A minibinder against a C40 family peptidase

The target is a C40 family peptidase from Lactobacillaceae.

Target sequence: MNGQNRYFNHSGNEVVNATFSFNGQDYYADGNGFVSNRADNTVKKIVNVLYSEIGKPYVWGATGPYAFDCSGLVQYAYAQAGVSLPRVTYQQENAGFAVSLSNLKSGDLLFWGARGNSYHVAVYIGNWQMIEAPYPGASVHVASLNGWTPNFAVRVL

Starting binder sequence: SEERRRRFREQERELRNHMRGFVDRFRHKLRQLRRNGRAISRESVRRFLRALAAYLRQFVRLAAAAQ

Structure prediction before any mutation:
């Protein structure tokens, strides 16, 4: 059992099946009146899409649905949740704001290489893990950041 | 056309970047294995060589498409 918050409008009526803003953040109240943060819901969808793509092959230049390169997987997963990202890795760096590697959240984009010239991107999924389309001959998979630590990270949502 | 040549240069840069990064990733794995007293497996070497060959084939395809 989680997310038990409820929201009442200015008239004192419970908000259900609707979006609303509070303190500068967007929320959704479901049919039972339970409130959730819209960005967090979008992230959950992105991560769920990424899990569903595990096992699909790496193909350079591919953007789904049957094969991916690193930035193609990221673009595809975000697009399935309604968020448009640029095609190439070093352009995806600019899709959000910088975050410290000590403050990662699920959905954050992880980059390898110098800023402005990154050569690999993956999505953080918590627990010091990522989902990536890694390189030719391999498939989309979960990997530990202990094996290969990113150089920097960006938060889109 | 000019637009096609611009796209080729961007794709070639990206492909070159990814290949260099892949080689660096493999070198990183070798350093970790050496630090832990472990040898690289024959299968890891084969995967590396196959991936490298795949990148090189992409360069050839990209160059052919630019003509």
């Amino acid at each position: 059992m989680n997310g038990q918050n409820r929201y009442f409008n200015h008239s004192g009526n419970e908000v259900v099946n609707a979006t609303f803003s509070f303190n500068g953040q967007d929320y959704y109240a479901d049919g039972n009146g339970f409130v959730s943060n819209r960005a967090d819901n979008t992230v959950k969808k992105i991560v769920n899409v990424l899990y569903s793509e595990i096992g699909k092959p790496y193909v350079w230049g591919a953007t789904g649905p049957y094969a991916f390169d690193c930035s193609g997987l990221v673009q595809y997963a975000y697009a399935q949740a309604g968020v448009s990202l640029p095609r190439v890795t070093y352009q995806q760096e600019n899709a959000g704001f910088a975050v410290s590697l000590s403050n990662l959240k699920s959905g954050d984009l992880l980059f390898w290489g110098a800023r402005g010239n990154s050569y690999h991107v993956a999505v953080y999924i918590g627990n010091w893990q990522m989902i990536e389309a890694p390189y030719p001959g391999a498939s989309v998979h979960v990997a530990s950041l202990n094996g290969w630590t990113p150089n920097f990270a960006v938060r889109v949502l | 056309s000019e637009e096609r040549r611009r796209r080729f240069r961007e794709q070639e840069r990206e492909l070159r970047n990814h290949m260099r990064g892949f080689v660096d990733r493999f070198r990183h794995k070798l350093r970790q294995l050496r630090r832990n007293g472990r040898a690289i497996s024959r299968e890891s070497v084969r995967r590396f060589l196959r991936a490298l060959a795949a990148y090189l084939r992409q360069f050839v395809r990209l160059a052919a498409a630019a003509q």

All structures and binding effects described here are computed predictions, and only experiments could confirm them.

The first variant carries Y55F in the binder's second helix, and the modelled interface is essentially unchanged. Phenylalanine rests against target P136 just as tyrosine does, which suggests that the ring makes this contact without help from the hydroxyl. Binder E14 also picks up a contact with target W60. The starting design remains the reference.

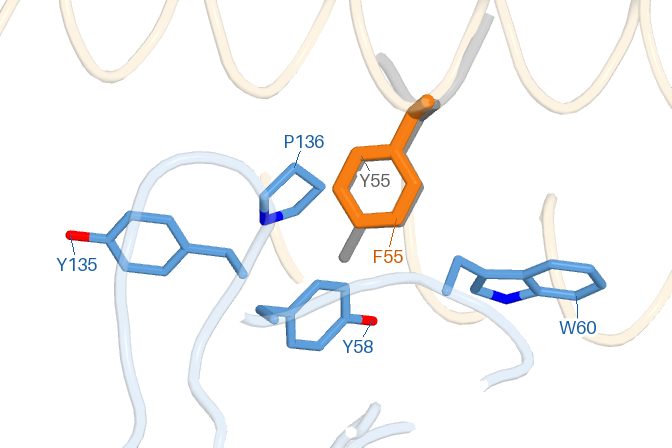
Y55F near target Y58, W60, Y135 and P136, with the old side chain in gray, the new one in orange and target residues in blue. Throughout, dashed lines are the polar contacts of just the one model drawn; a bond that most other predictions lack is treated as absent in the text.

With A51T, also in the second helix, the modelled interaction gets weaker. Alanine touches target P136, whereas threonine also reaches Y135 and hydrogen bonds to the P136 backbone. Elsewhere, binder H18 gains a hydrogen bond to target Y58. These added contacts do not explain the loss, though a branched side chain may fit poorly so close to the target. Alanine stays.

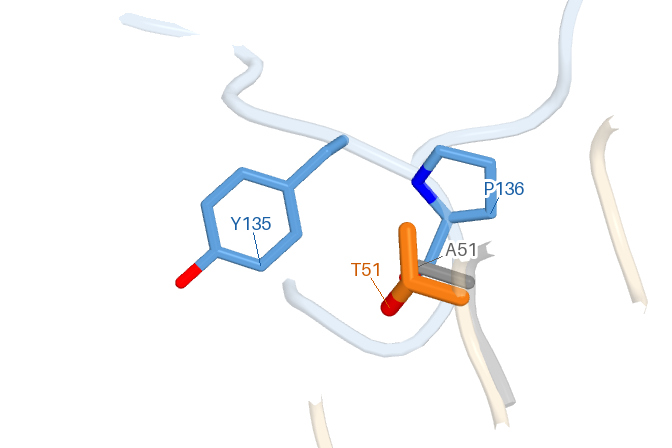
A51T beside target Y135 and P136.

R25S, in the first helix, makes the modelled interface deteriorate sharply. The reference arginine forms a salt bridge with target E132 and lies against the rings of Y135 and W148. With serine, the binder cannot be placed reliably on the target at all. Serine probably has too little reach, and no charge, to replace either interaction, and the mutation is dropped.

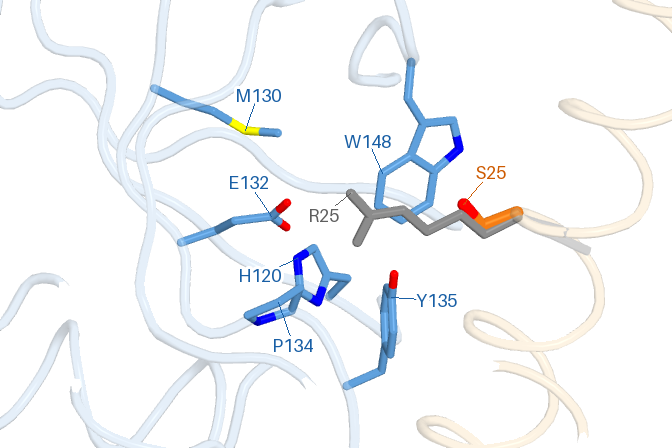
R25S laid onto the earlier design's pose, near target E132, Y135 and W148.

When the same position is mutated in R25M, the modelled interaction gets weaker. Methionine is long and flexible enough to keep the contacts with target Y135 and W148, but it cannot form the salt bridge to E132. The loss is smaller than with serine, suggesting that both contact with the rings and positive charge contribute. The reference keeps arginine.

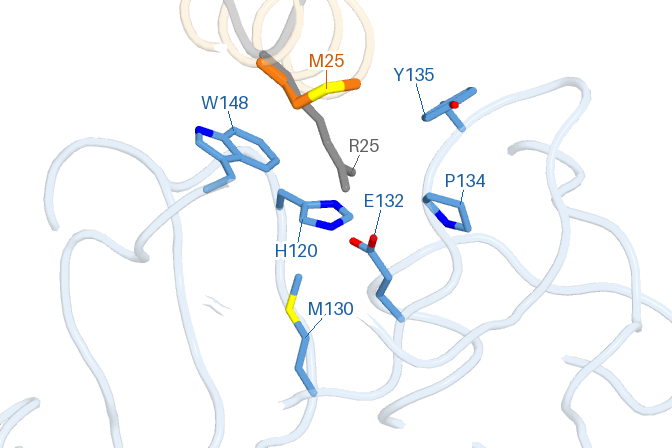
R25M among target H120, E132, Y135 and W148.

R13M, earlier in the first helix, leaves the modelled interface about as it was. Arginine leans on target Y90 and hydrogen bonds to N117 and the backbone of G116, while methionine makes no lasting contact with the target. Those interactions appear dispensable, perhaps because water competes well for such polar groups. With no gain, the mutation is not adopted.

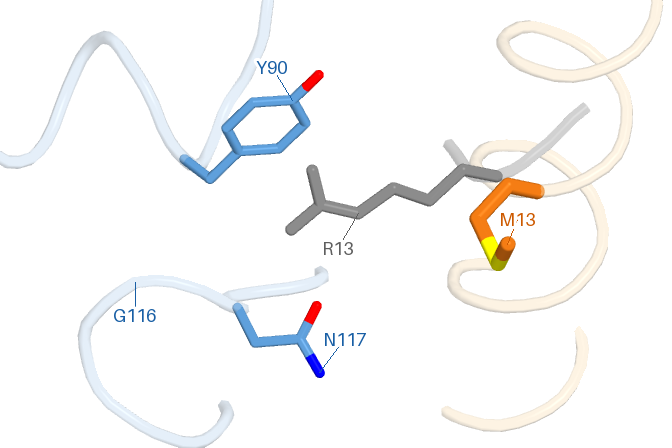
R13M near target Y90, G116 and N117.

The neighboring mutation is E14D, and the modelled interface improves. Both acids touch target V88, and both sit near the like charge of target D69. Aspartate, shorter by a methylene group, adds a hydrogen bond to target W60, and binder Y55 comes into contact with target Y58. The shorter side chain probably holds its carboxylate at a better distance from the indole NH of the tryptophan. This variant becomes the reference.

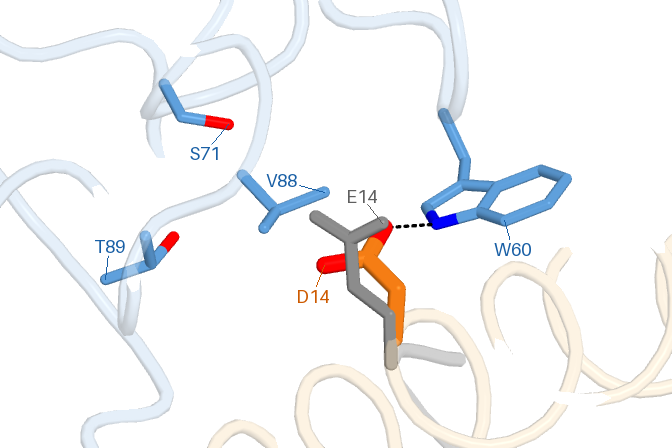
E14D with target W60, S71, V88 and T89.

On this background, A51V makes the modelled interaction weaker. Like threonine, valine extends the contact from target P136 to Y135. The first helix shifts its contacts too: binder H18 meets target D69, binder R20 and D24 meet target Y119, and binder N17 loses its hydrogen bond to target N117. Since polar and nonpolar branched residues both fare worse, bulk near the backbone is a plausible cause, and alanine is retained.

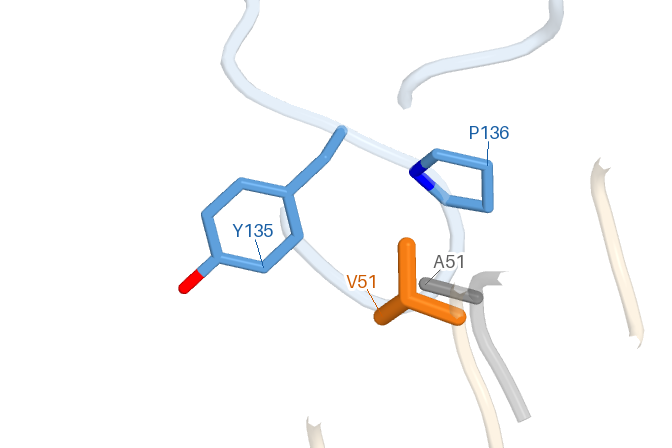
A51V beside target Y135 and P136.

The modelled interface deteriorates greatly with R25V. Valine still touches target W148, but the salt bridge to E132 and the contact with Y135 disappear, as does the hydrogen bond from binder H28 to the backbone of target G147. Taken with serine and methionine, this suggests that hydrophobic character cannot make up for lost length at this position. Arginine stays.

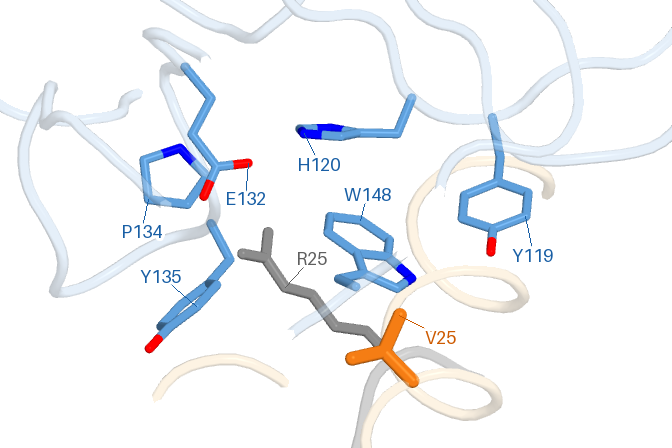
R25V near target E132, Y135 and W148.

F22M, in the first helix, has little effect on the modelled interaction. Methionine takes over the contact with target Y135, so an aromatic ring seems unnecessary here. Around it, binder H18 gains a contact with target D69, binder D24 touches and hydrogen bonds to target Y119, and binder N17 loses its hydrogen bond to target N117. The reference is unchanged.

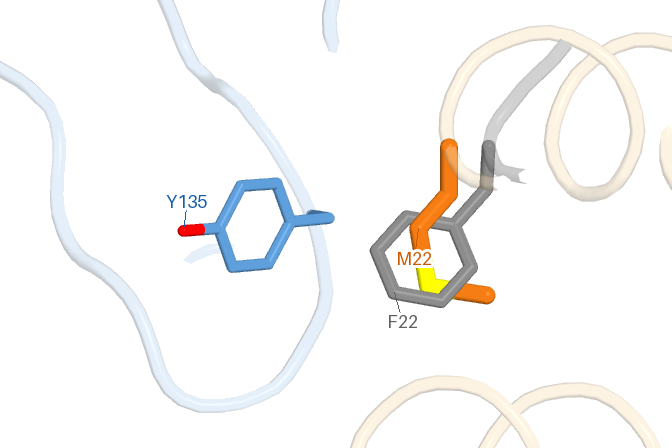
F22M against target Y135.

With L15I, the modelled interface holds steady. Leucine and isoleucine both present a nonpolar surface from the first helix to target W60. The broad indole ring apparently accepts either pattern of branching, and leucine is kept.

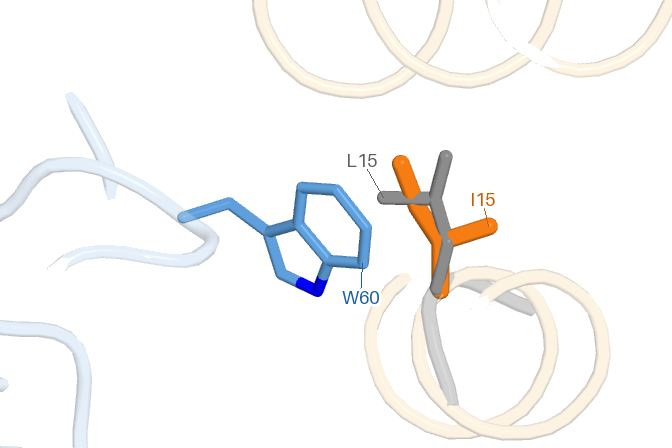
L15I against target W60.

H18Q, a helical turn further along, makes the modelled interaction stronger. In the reference, histidine touches target W60 and C70. Glutamine preserves those contacts, adds one with target D69, and hydrogen bonds to target Y58 and D69. Its flexible side chain ends in an amide that can both donate and accept hydrogen bonds, and it probably meets these polar groups more readily than a rigid imidazole does. The reference now carries E14D/H18Q.

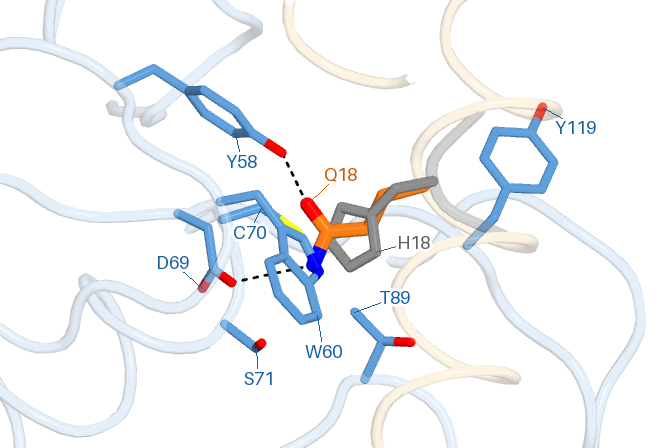
H18Q among target Y58, W60, D69 and C70.

Next to it, N17Q produces no appreciable change in the modelled interface. Asparagine hydrogen bonds to target N117 and the backbone of S118 while resting against Y119. Glutamine does all of this and also reaches the N117 backbone. This target loop seems to accommodate either length of amide, and the extra hydrogen bond brings no evident benefit. Asparagine remains.

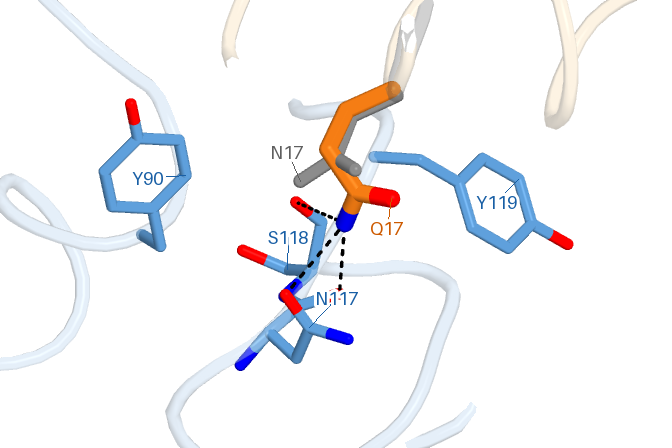
N17Q with target N117, S118 and Y119.

The modelled interaction gets weaker with D14Q. Glutamine removes the like charge near target D69 and still touches V88, but it loses the hydrogen bond to W60. Binder Q18 also loses contact with target W60, and binder Y55 with target Y58. Glutamate, which has the same length, also lacks the W60 hydrogen bond, so the fit of the short aspartate seems to matter more than relief of charge repulsion. Aspartate is retained.

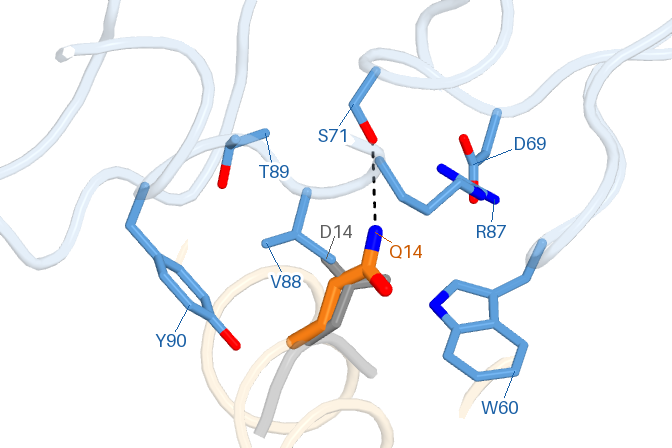
D14Q near target W60, D69 and V88.

Y55F, tested on the E14D/H18Q reference, leaves the modelled interface much the same. In this setting the binder's tyrosine hydrogen bonds to target Y58 and lies against both Y58 and P136. Phenylalanine gives up the hydrogen bond but keeps the ring contacts, so the hydroxyl again appears to add little. Tyrosine stays.

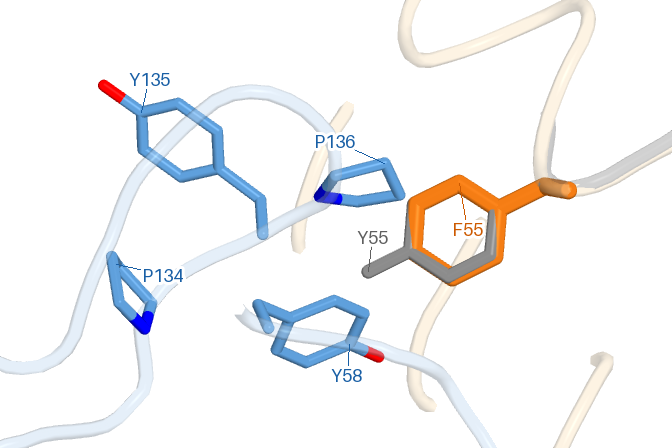
Y55F beside target Y58 and P136.

For D24A, in the first helix, the modelled interaction is neither stronger nor weaker. Aspartate only grazes target Y119, and alanine does the same. The position seems to lie at the margin of the interface, where removing a charge has little consequence. The mutation is not carried forward.

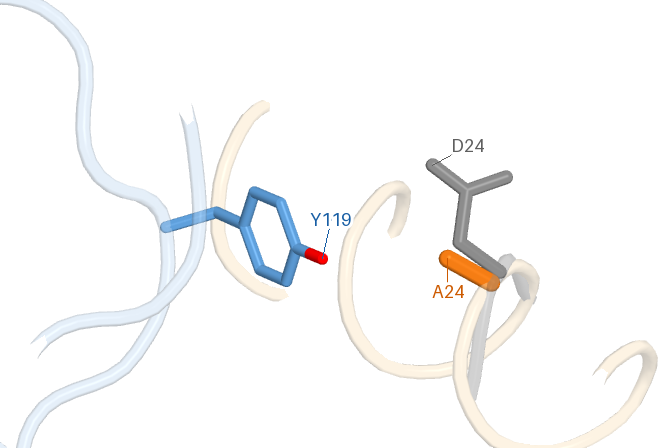
D24A near target Y119.

With Y55N, the modelled interface deteriorates severely. Asparagine makes no stable contact with the target, leaving the tyrosine's interactions with target Y58 and P136 unreplaced. Binder Q18 also loses its hydrogen bond to target D69 and its contacts with D69 and C70. New contacts from binder F22, D24 and A51, to target P136, Y119 and Y135 respectively, do not compensate. Given that phenylalanine is tolerated, the large ring probably helps seat the binder, including Q18 on the other helix. The reference keeps tyrosine.

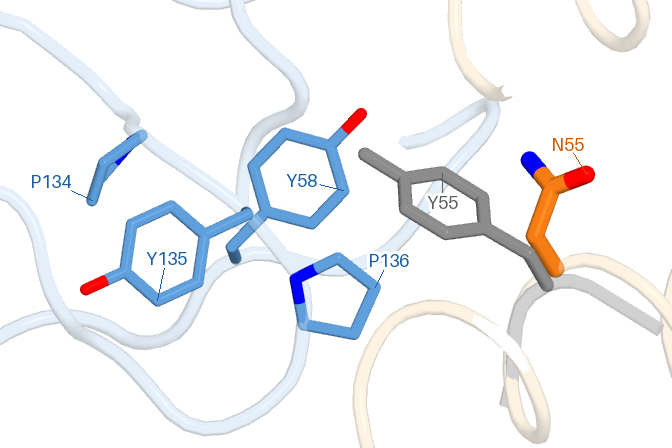
Y55N near target Y58, Y135 and P136.

A54V, in the second helix, makes no real difference to the modelled interface. Both alanine and valine touch target P136. Binder position 54 apparently has room for a branched side chain, unlike position 51 facing the same proline, but the added bulk earns nothing. Alanine remains.

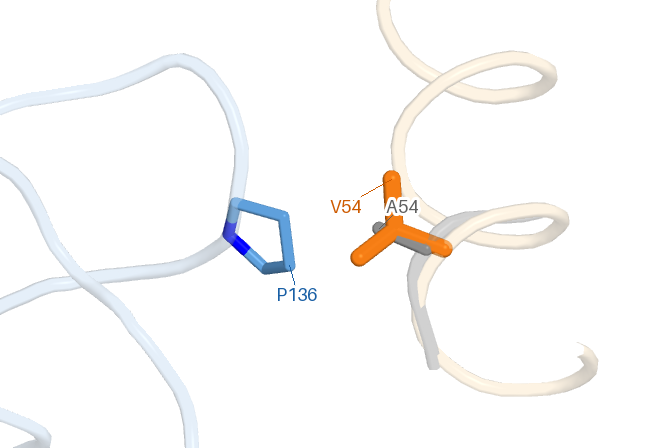
A54V against target P136.

When F22M is made on the E14D/H18Q reference, the modelled interaction again stays level. Methionine maintains the contact with target Y135, and binder R25 gains a hydrogen bond to target H120. As before, a flexible nonpolar side chain seems to serve as well as the ring, and the reference is kept.

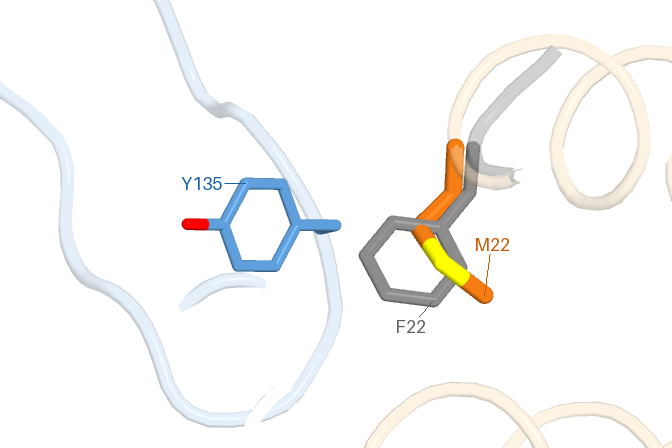
F22M beside target Y135.

The best design overall is the E14D/H18Q variant. Its modelled interface is greatly improved over that of the starting design, and the pose is predicted with confidence.

Final binder sequence: SEERRRRFREQERDLRNQMRGFVDRFRHKLRQLRRNGRAISRESVRRFLRALAAYLRQFVRLAAAAQ

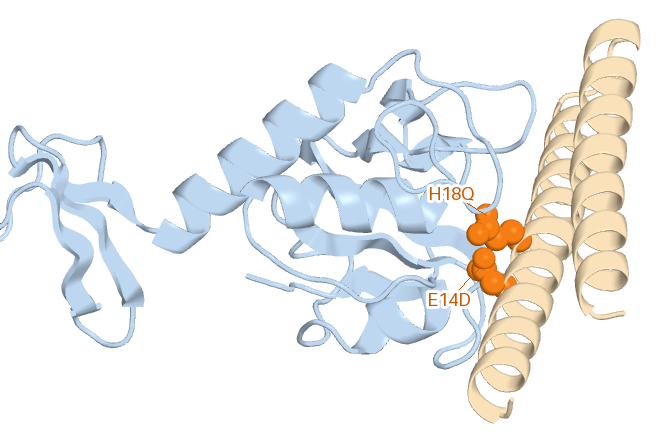
The whole final complex, with the target in pale blue, the binder in pale orange and the mutated side chains, D14 and Q18, as orange spheres.

Against this target, the predictions favor an interface carried by binder positions 14, 18, 25 and 55. Position 14 does best with aspartate, which hydrogen bonds to target W60 despite the nearby charge of D69. Position 18 favors glutamine, whose amide engages target Y58 and D69. Position 25 calls for the length and positive charge of arginine, which pairs with target E132 while lying against Y135 and W148. Position 55 needs an aromatic ring, tyrosine or phenylalanine, against target Y58 and P136.

The predictions allow more freedom around these residues. Binder position 15 accepts leucine or isoleucine against target W60, position 22 accepts phenylalanine or methionine against target Y135, and position 17 takes either asparagine or glutamine. The mutations tried at binder positions 13, 24 and 54 make little difference.

The changes to avoid in the binder are short or uncharged side chains at 25, a small polar residue in place of the ring at 55, the longer glutamate or glutamine at 14, and branched residues at 51, where alanine is preferred. Additional contacts alone are a poor guide: the modelled interface improves where a polar side chain has the length and shape to meet partners around target Y58, W60 and D69, with the binder's R25 and the ring at position 55 left in place.